# A nanobody against an acyl carrier protein, swap by swap

The surface this nanobody covers is a largely helical face of an acyl carrier protein from Actinomycetes, where exposed leucines and phenylalanines lie among acidic side chains.

Target sequence: MNVHQATALFRRVLENPEVTAESDFFDAGGDSLLATRVLSAVARDHGVELTFEDFLLAPTPATLAGAVSAGAVSGGAVSGGAVPTGAVSGGAVSAGAVSDGAVSGGPR

Starting nanobody: QVQLVESGGGLVQAGGSLRLSCAASGFTFSNHVVRWYRQAPGKEREWVAAIDASGGRTYYADSVKGRFTISRDNAKNTVYLQMNSLKPEDTAVYYCNVMVLRGPLILINYWGQGTQVTVSA

Modelled complex:
């Protein structure tokens, strides 16, 4: 998933053409039900299963695209889900112990 | 009686550093994602950073990546935002945020009152 695809998904689900790559889903009119629609579309179209918590962590089209790409077969950890940038396994010092990360939401 | 209180804001010169804190009362952070937002005068509020419940996963907006670090101390029920290499464009009121699912369809959105950060050239 690229940023353009993520932005289009937000615009479609929120019915809000003003959404940009930097727009927060919940500030742009999202709620828990609409978030579920986004996550279902990501699972269906990109094969990446994200949780609601994963979405709260990556709430913009830009960050969602990054999270989905990190979980994709060719681009990221398909299982272990370690969080990459800024706070990775060793660098994720507060990562609840570099333990096995989220499966779908983040290779970090 | 959930209350989030930000602190640590102030006036700083460009290139300087500040550390913001968000302390919770009536609420325990340990099971929740905590997020930082900011709003500059005349602009829409923008998301800045997020940290998961354990602190294992952190995410940043592109505009602050590499300069800001979010962390948490669950024993103190507090989340921090370390801001380094500050620029005048970082001038804003900074808010912490928690969203809590209280039931299948009930999403509660908690905001602090904010702390002002001013970065002078």
């Amino acid at each position: 998933m690229n940023v353009h695809q993520a932005t289009a998904l937000f615009r479609r689900v929120l019915e809000n053409p003003e959404v940009t790559a930097e727009s927060d889903f919940f500030d742009a009119g999202g709620d828990s039900l609409l978030a579920t629609r986004v996550l279902s579309a990501v699972a269906r179209d990109h094969g990446v299963e994200l949780t609601f918590e994963d979405f709260l962590l990556a709430p913009t089209p830009a960050t969602l695209a990054g999270a989905v790409s990190a979980g994709a077969v060719s681009g990221g950890a398909v299982s272990g889900g370690a969080v990459p940038t800024g706070a990775v396994s060793g660098g994720a010092v507060s990562a609840g112990a570099v333990s096995d990360g989220a499966v779908s939401g983040g290779p970090r | 009686q959930v209350q989030l209180v930000e602190s640590g804001g102030g006036l700083v010169q460009a290139g300087g550093s500040l550390r913001l804190s968000c302390a919770a009362s009536g609420f325990t952070f340990s099971n929740h994602v905590v997020r930082w937002y900011r709003q500059a005068p005349g602009k829409e509020r923008e998301w800045v950073a997020a940290i998961d419940a354990s602190g294992g996963r952190t995410y940043y907006a592109d505009s602050v990546k590499g300069r800001f670090t979010i962390s948490r101390d669950n024993a103190k029920n507090t989340v921090y935002l370390q801001m380094n290499s500050l620029k005048p464009e970082d001038t804003a009121v900074y808010y912490c945020n928690v969203m809590v699912l209280r039931g299948p369809l009930i999403l509660i959105n908690y905001w602090g009152q904010g702390t002002q950060v001013t970065v002078s050239a």

At the outset, the binder's three variable loops, CDR1 to CDR3, cover target F26, F52, L56 and L57, while its arginines pair with target D24, D27 and D54. Target residues are always marked as such, and all others are the binder's. Numbering is sequential along each chain and follows no antibody scheme.

Every structure and every effect on binding here is computed by a model, not measured. Each step makes a few swaps in the template, meaning the best design so far, and is compared with it.

## Step 1

Q: What do D52N and A53E in CDR2 do together with G103P in CDR3?

A: They are predicted to stabilize the complex, and all three enter the template. N52 rests on target L57 as the aspartate did, position 53 still only grazes target E53, and position 103 has no lasting contact. The binder shifts, but these contacts do not explain the gain.

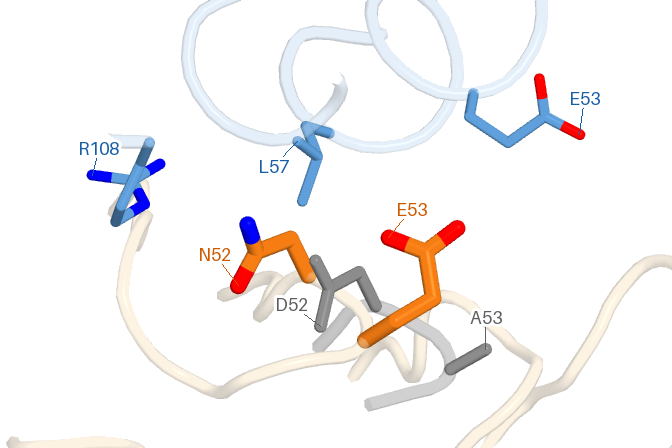
D52N and A53E near target E53 and L57, with old side chains gray, new ones orange and target residues blue. Throughout, dashed lines are the polar contacts of just the one model drawn; the text counts only contacts that most of the models share.

## Step 2

Q: How does CDR3 take L101F and L105I?

A: The design ranks far worse, so the template stays. F101 keeps the leucine's contact with target F52 and adds target S32. L105 lay against target S32 and L33, with a backbone hydrogen bond to the serine, whereas I105 only brushes that serine in a shifted pose. Branching next to the backbone may suit this spot poorly, though either swap could be responsible.

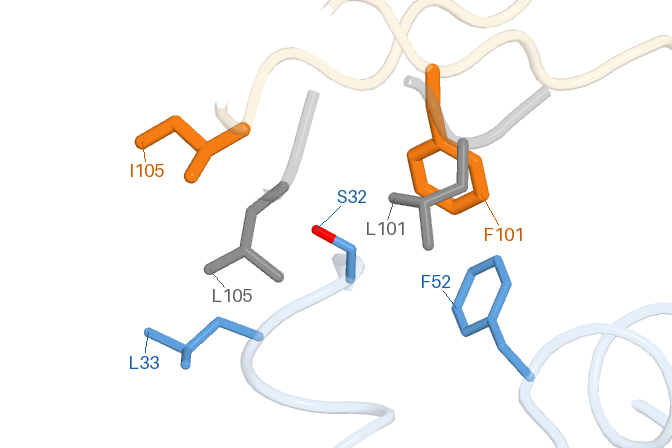
L101F and L105I beside target S32, L33 and F52.

## Step 3

Q: What if CDR2 receives E53Y and Y59L?

A: The pair is predicted to destabilize the complex greatly and is dropped. Binder E53 hardly met the target, but Y59 spread across target L57, A58, T63 and A67, a patch that leucine may be too small to span. The variant cannot be placed reliably, so its contacts are unknown.

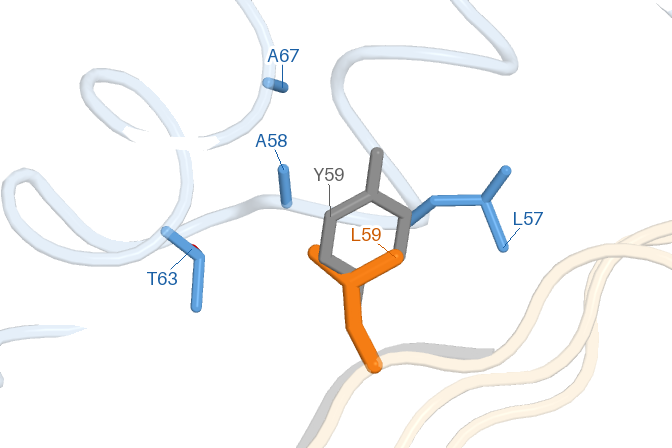
Y59L overlaid on the template's pose, with target L57, A58, T63 and A67.

## Step 4

Q: Where do R35Y, G56I, R57W and L101W, spread over all three loops, lead?

A: They rank far worse and are discarded, with no dependable pose to inspect. R35 and R57 formed salt bridges with target D24 and D54, which neutral rings cannot reproduce. That is a plausible cost, but tryptophan also adds bulk where L101 met target F52, and isoleucine restricts the backbone at the previously contact-free position 56.

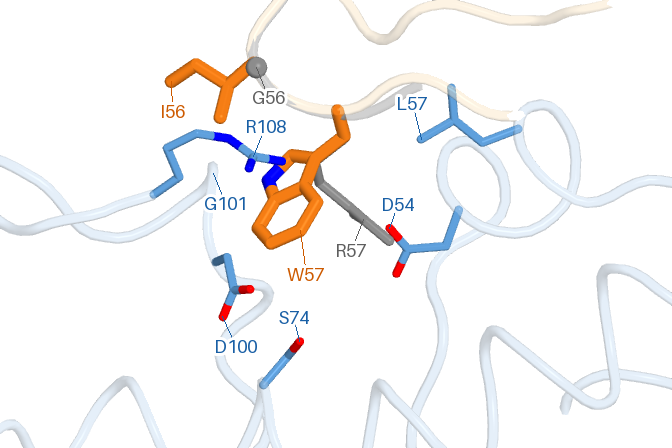
R57W and G56I on the template's pose, with target residues including D54 and L57.

## Step 5

Q: How about N31T in CDR1 with T58A in CDR2?

A: This design ranks better and becomes the template. Neither position holds a steady contact before or after. The pose moves, so an indirect effect on loop shape is possible.

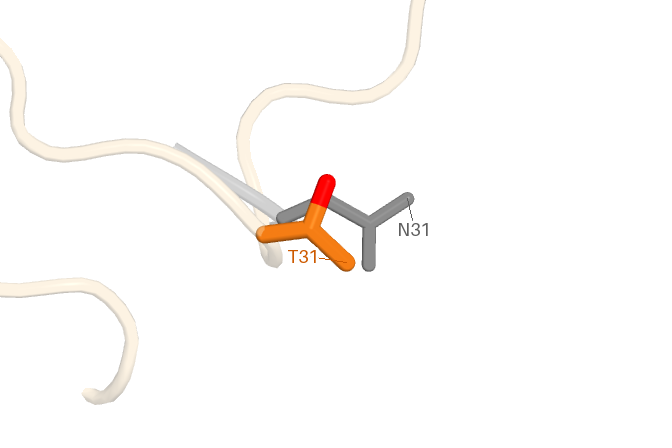
N31T, with no target residue near enough to draw.

## Step 6

Q: What follows from N52L, R57M and Y59F in CDR2, plus L107Y in CDR3?

A: A large destabilization is predicted, and the template is unchanged. The three CDR2 residues all touched target L57, while L107 sat against target F26 and F52. Methionine cannot keep the salt bridge to target D54, but with four swaps and an uncertain pose, the cause stays open.

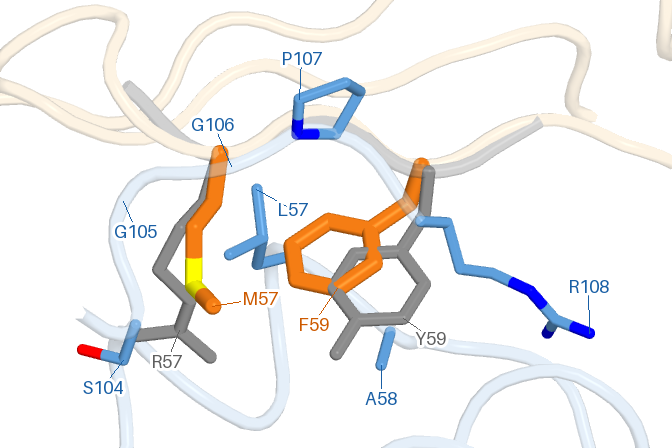
Y59F and R57M on the template's pose, with target residues including L57 and A58.

## Step 7

Q: Suppose the swaps are Y59N in CDR2 and M99T in CDR3. What happens?

A: The variant ranks far worse and is set aside. N59 trades the tyrosine's broad packing for a hydrogen bond to the backbone of target L57, and T99 loses the methionine's hold on target F26 and L56. As the binder moves, L107 gains target D31 and S32, but L101 leaves target F52 and L105 stops packing against target S32. The shorter, polar side chains probably leave hydrophobic surface uncovered.

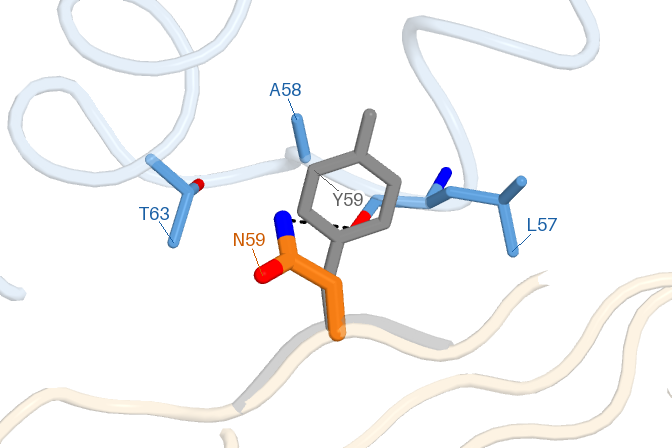
Y59N near target L57, A58 and T63, with the old binder overlaid on the new pose.

## Step 8

Q: What comes of pairing N52L in CDR2 with L105I in CDR3?

A: The complex is predicted to be strongly destabilized, so neither is kept. N52 touched target L57, and L105 engaged target S32 and L33. No trustworthy pose shows what replaces those contacts. Both swaps have appeared in other poorly ranked designs, but never alone.

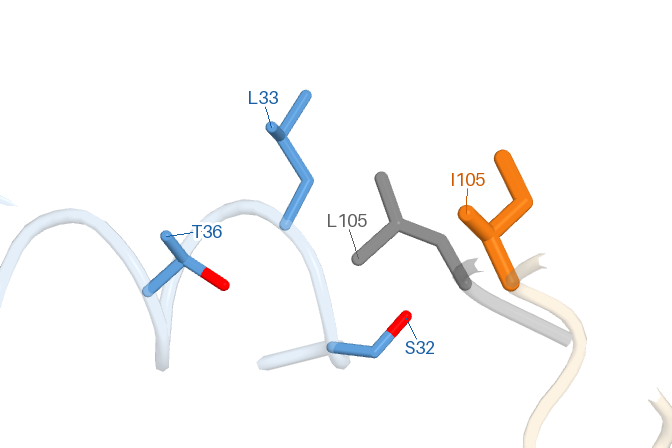
L105I on the template's pose, beside target S32, L33 and T36.

## Step 9

Q: How do F29I in CDR1 and R102L in CDR3 fare?

A: They are predicted to stabilize the complex and are carried forward. The binder settles differently, yet neither the old nor the new residues steadily touch the target, so the contacts offer no explanation.

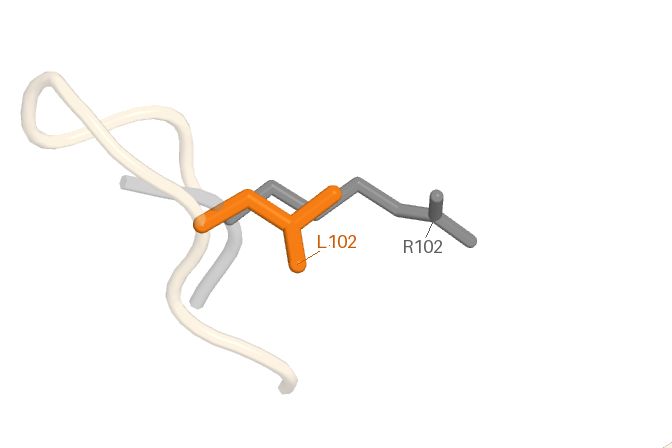
R102L, with no target residue within drawing distance.

## Step 10

Q: What is the effect of V34M in CDR1 with N52D and E53G in CDR2?

A: The design ranks worse, and the template stands. Although the pose shifts, position 34 stays out of contact, 52 stays on target L57, and 53 still skims target E53. Aspartate may be less welcome than asparagine near this acidic surface, which would agree with step 1, but neither step isolates it.

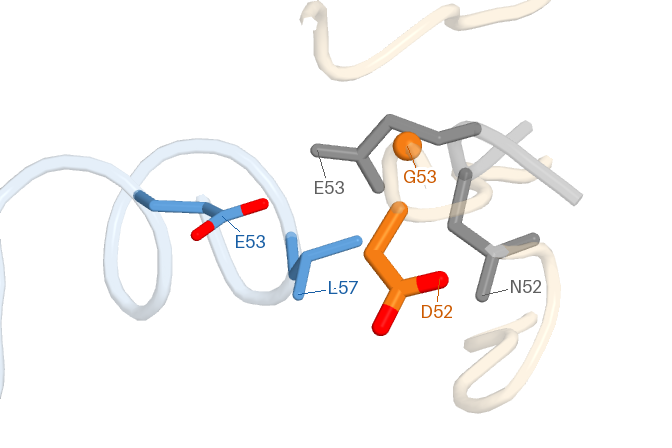
N52D and E53G next to target E53 and L57.

## Step 11

Q: What do L101F and L105I in CDR3 do on the present template?

A: They rank far worse, as in step 2, and are left behind. F101 now meets target S32 instead of target F52, and I105 loses the backbone hydrogen bond to that serine. The shift reaches CDR2, where R57 comes off target L57 and Y59 off target A58 and T63. A change in one loop can apparently loosen another.

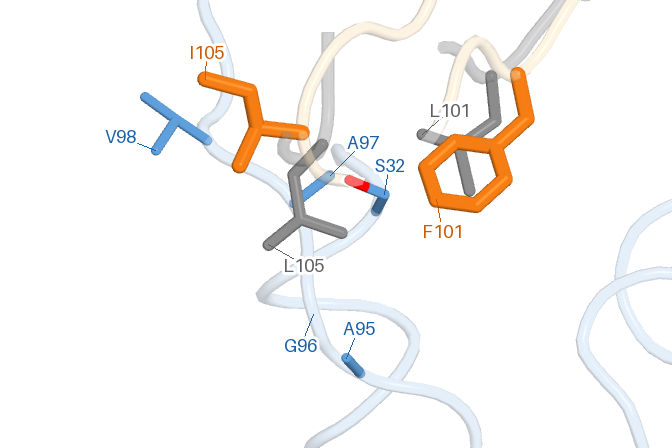
L101F and L105I with target S32 and A95 to V98, the old binder overlaid on the new pose.

## Step 12

Q: How does the complex respond to V33P in CDR1 and R57Y in CDR2?

A: It is predicted to be much less stable, so the template holds. V33 touched target E53, L56 and L57, and proline loses target L56. Y57 lies against target A82 and P84, giving up the arginine's bridge to target D54 and its contact with target L57. Y59 also slips off target T63. The new packing seems a poor exchange.

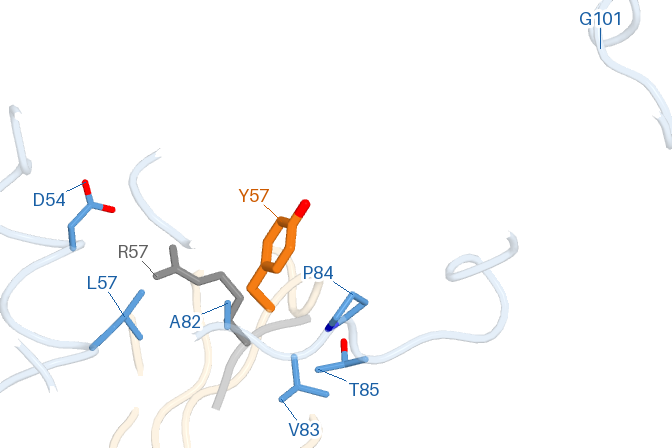
R57Y with target residues including D54, L57, A82 and P84.

## Step 13

Q: What about R35F in CDR1 alongside N52I in CDR2?

A: This pair ranks far worse and is not adopted. R35 bridged to target D24 and leaned on target L56, while N52 met target L57. The new pose is unresolved, but phenylalanine could leave target D24 without a charged partner.

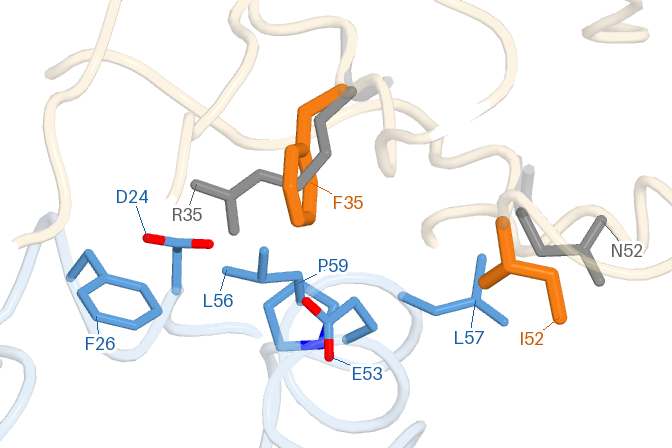
R35F and N52I on the template's pose, with target residues including D24, L56 and L57.

## Step 14

Q: Where do V33Y in CDR1 and R57V in CDR2 leave the design?

A: It ranks far worse, and both swaps are dropped. In the altered pose, Y33 keeps target E53 and L57 but misses target L56. V57 still touches target L57 but cannot pair with target D54. Step 12 shares both losses, suggesting that at least one matters.

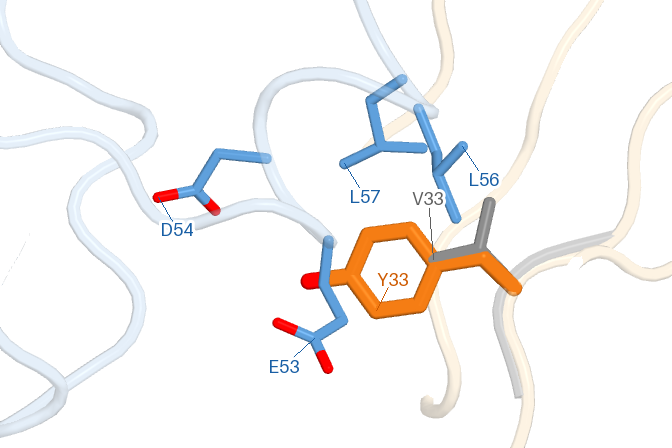
V33Y near target E53, D54, L56 and L57, with the old binder overlaid on the new pose.

## Step 15

Q: What results from N52G and G56K in CDR2 with L101I and L107A in CDR3?

A: The set is predicted to destabilize the complex severely and is discarded. G52 only grazes target E53 and L57, K56 finds no partner, and A107 loses target F26 and F52, merely brushing target S32. Y59 leaves target A58 and T63 as the pose changes. I101 keeps target F52 and adds target A87, and binder E53 gains a backbone hydrogen bond to target E53, but the lost packing appears to outweigh these additions.

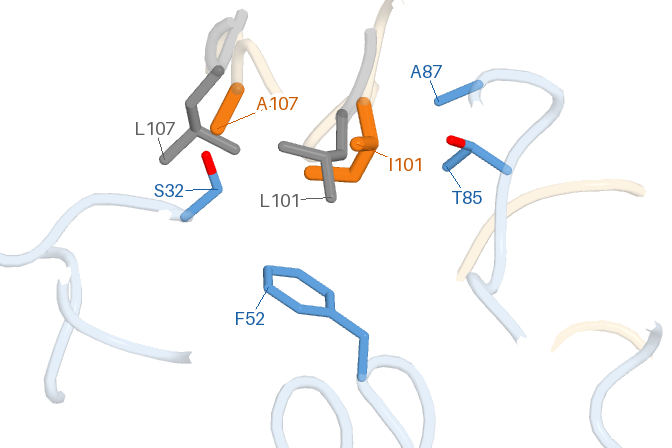
L101I and L107A with target S32, F52, T85 and A87, the old binder overlaid on the new pose.

## Step 16

Q: How does T28S in CDR1 combine with P104G, I108L and N109D in CDR3?

A: The combination ranks better and becomes the template. None of these positions steadily contacts the target before or after, but the pose adjusts so that L105 regains target L33 and L107 adds target S32. The swaps may help CDR3 seat those leucines, though no single one can be credited.

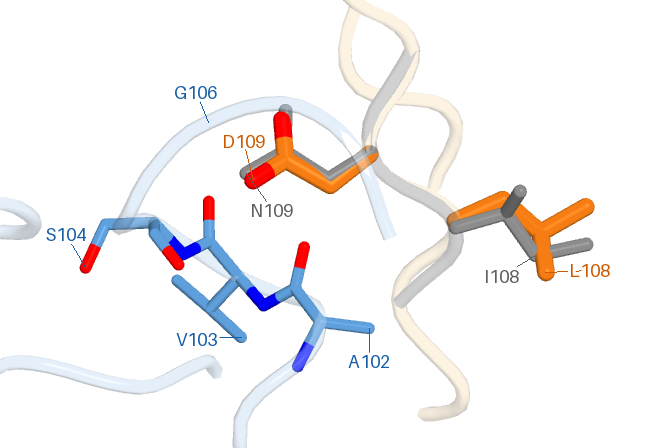
N109D and I108L with target A102, V103, S104 and G106, the old binder overlaid on the new pose.

## Step 17

Q: What happens with R35G in CDR1 and Y59W in CDR2?

A: They are predicted to destabilize the complex sharply and are not kept. Glycine removes the side chain that reached target D24 and L56, and tryptophan may fit poorly where Y59 covered target L57, A58 and T63. Without a reliable pose, both explanations remain inferences.

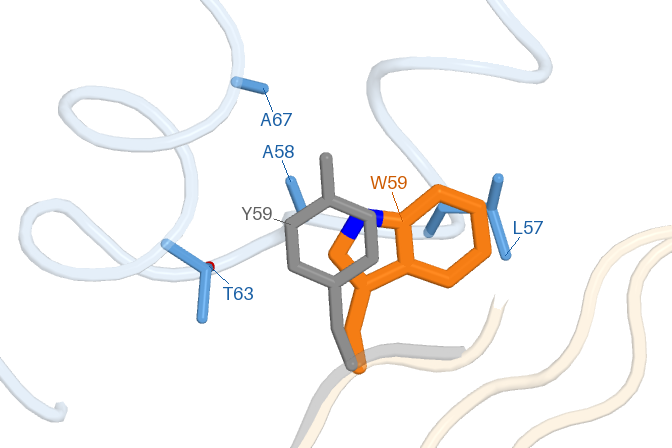
Y59W on the template's pose, beside target L57, A58, T63 and A67.

## Step 18

Q: How do V33T and R35I in CDR1 fare with L105F in CDR3?

A: They rank far worse, leaving the template as it is. Threonine brings a hydroxyl to where V33 met target L56 and L57, isoleucine cannot bridge to target D24, and a ring replaces the leucine beside target S32 and L33. Any of these could contribute, and the variant's placement is too uncertain to tell.

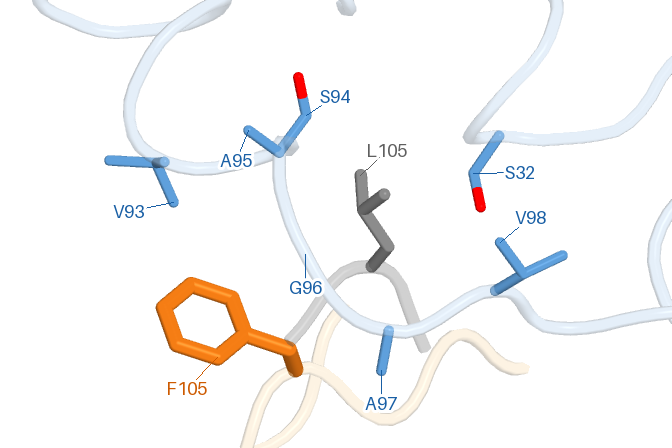
L105F on the template's pose, with target S32 and V93 to V98.

## The resulting design

The best design is the template from step 16, which ranks far better than the start and has a confidently predicted interface. It carries T28S, F29I, N31T, D52N, A53E, T58A, R102L, G103P, P104G, I108L and N109D.

Final nanobody: QVQLVESGGGLVQAGGSLRLSCAASGFSISTHVVRWYRQAPGKEREWVAAINESGGRAYYADSVKGRFTISRDNAKNTVYLQMNSLKPEDTAVYYCNVMVLLPGLILLDYWGQGTQVTVSA

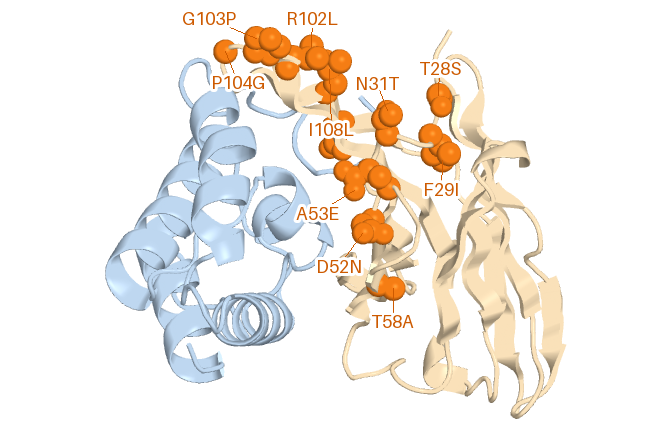
The whole final complex, with the target pale blue, the binder pale orange and side chains that differ from the start as orange spheres.

## What this target wants

The predictions favor a hydrophobic center with positive charges around it. V33, A50 and a neutral N52 gather on target L57, and the ring of Y59 extends from there over target A58 and T63. Framework W47 covers target P59, T60 and T63. In CDR3, the long nonpolar side chains of M99, L101 and L107 together cover target F26, F52 and L56, while L105 rests on target L33 and makes a backbone hydrogen bond to target S32.

Around this center, R35, R45 and R57 pair with target D24, D27 and D54 respectively, and Y37 hydrogen-bonds to target D24. The framework contacts go untested, including a possible repulsion between D62 and target E22.

The predictions disfavor designs that exchange R35 or R57 for neutral residues, replace Y59, or reshape the side chains at 33, 99, 101, 105 and 107, although these swaps always come in groups. They favor keeping those contacts and varying the neighboring loop positions that have little or no contact with the target.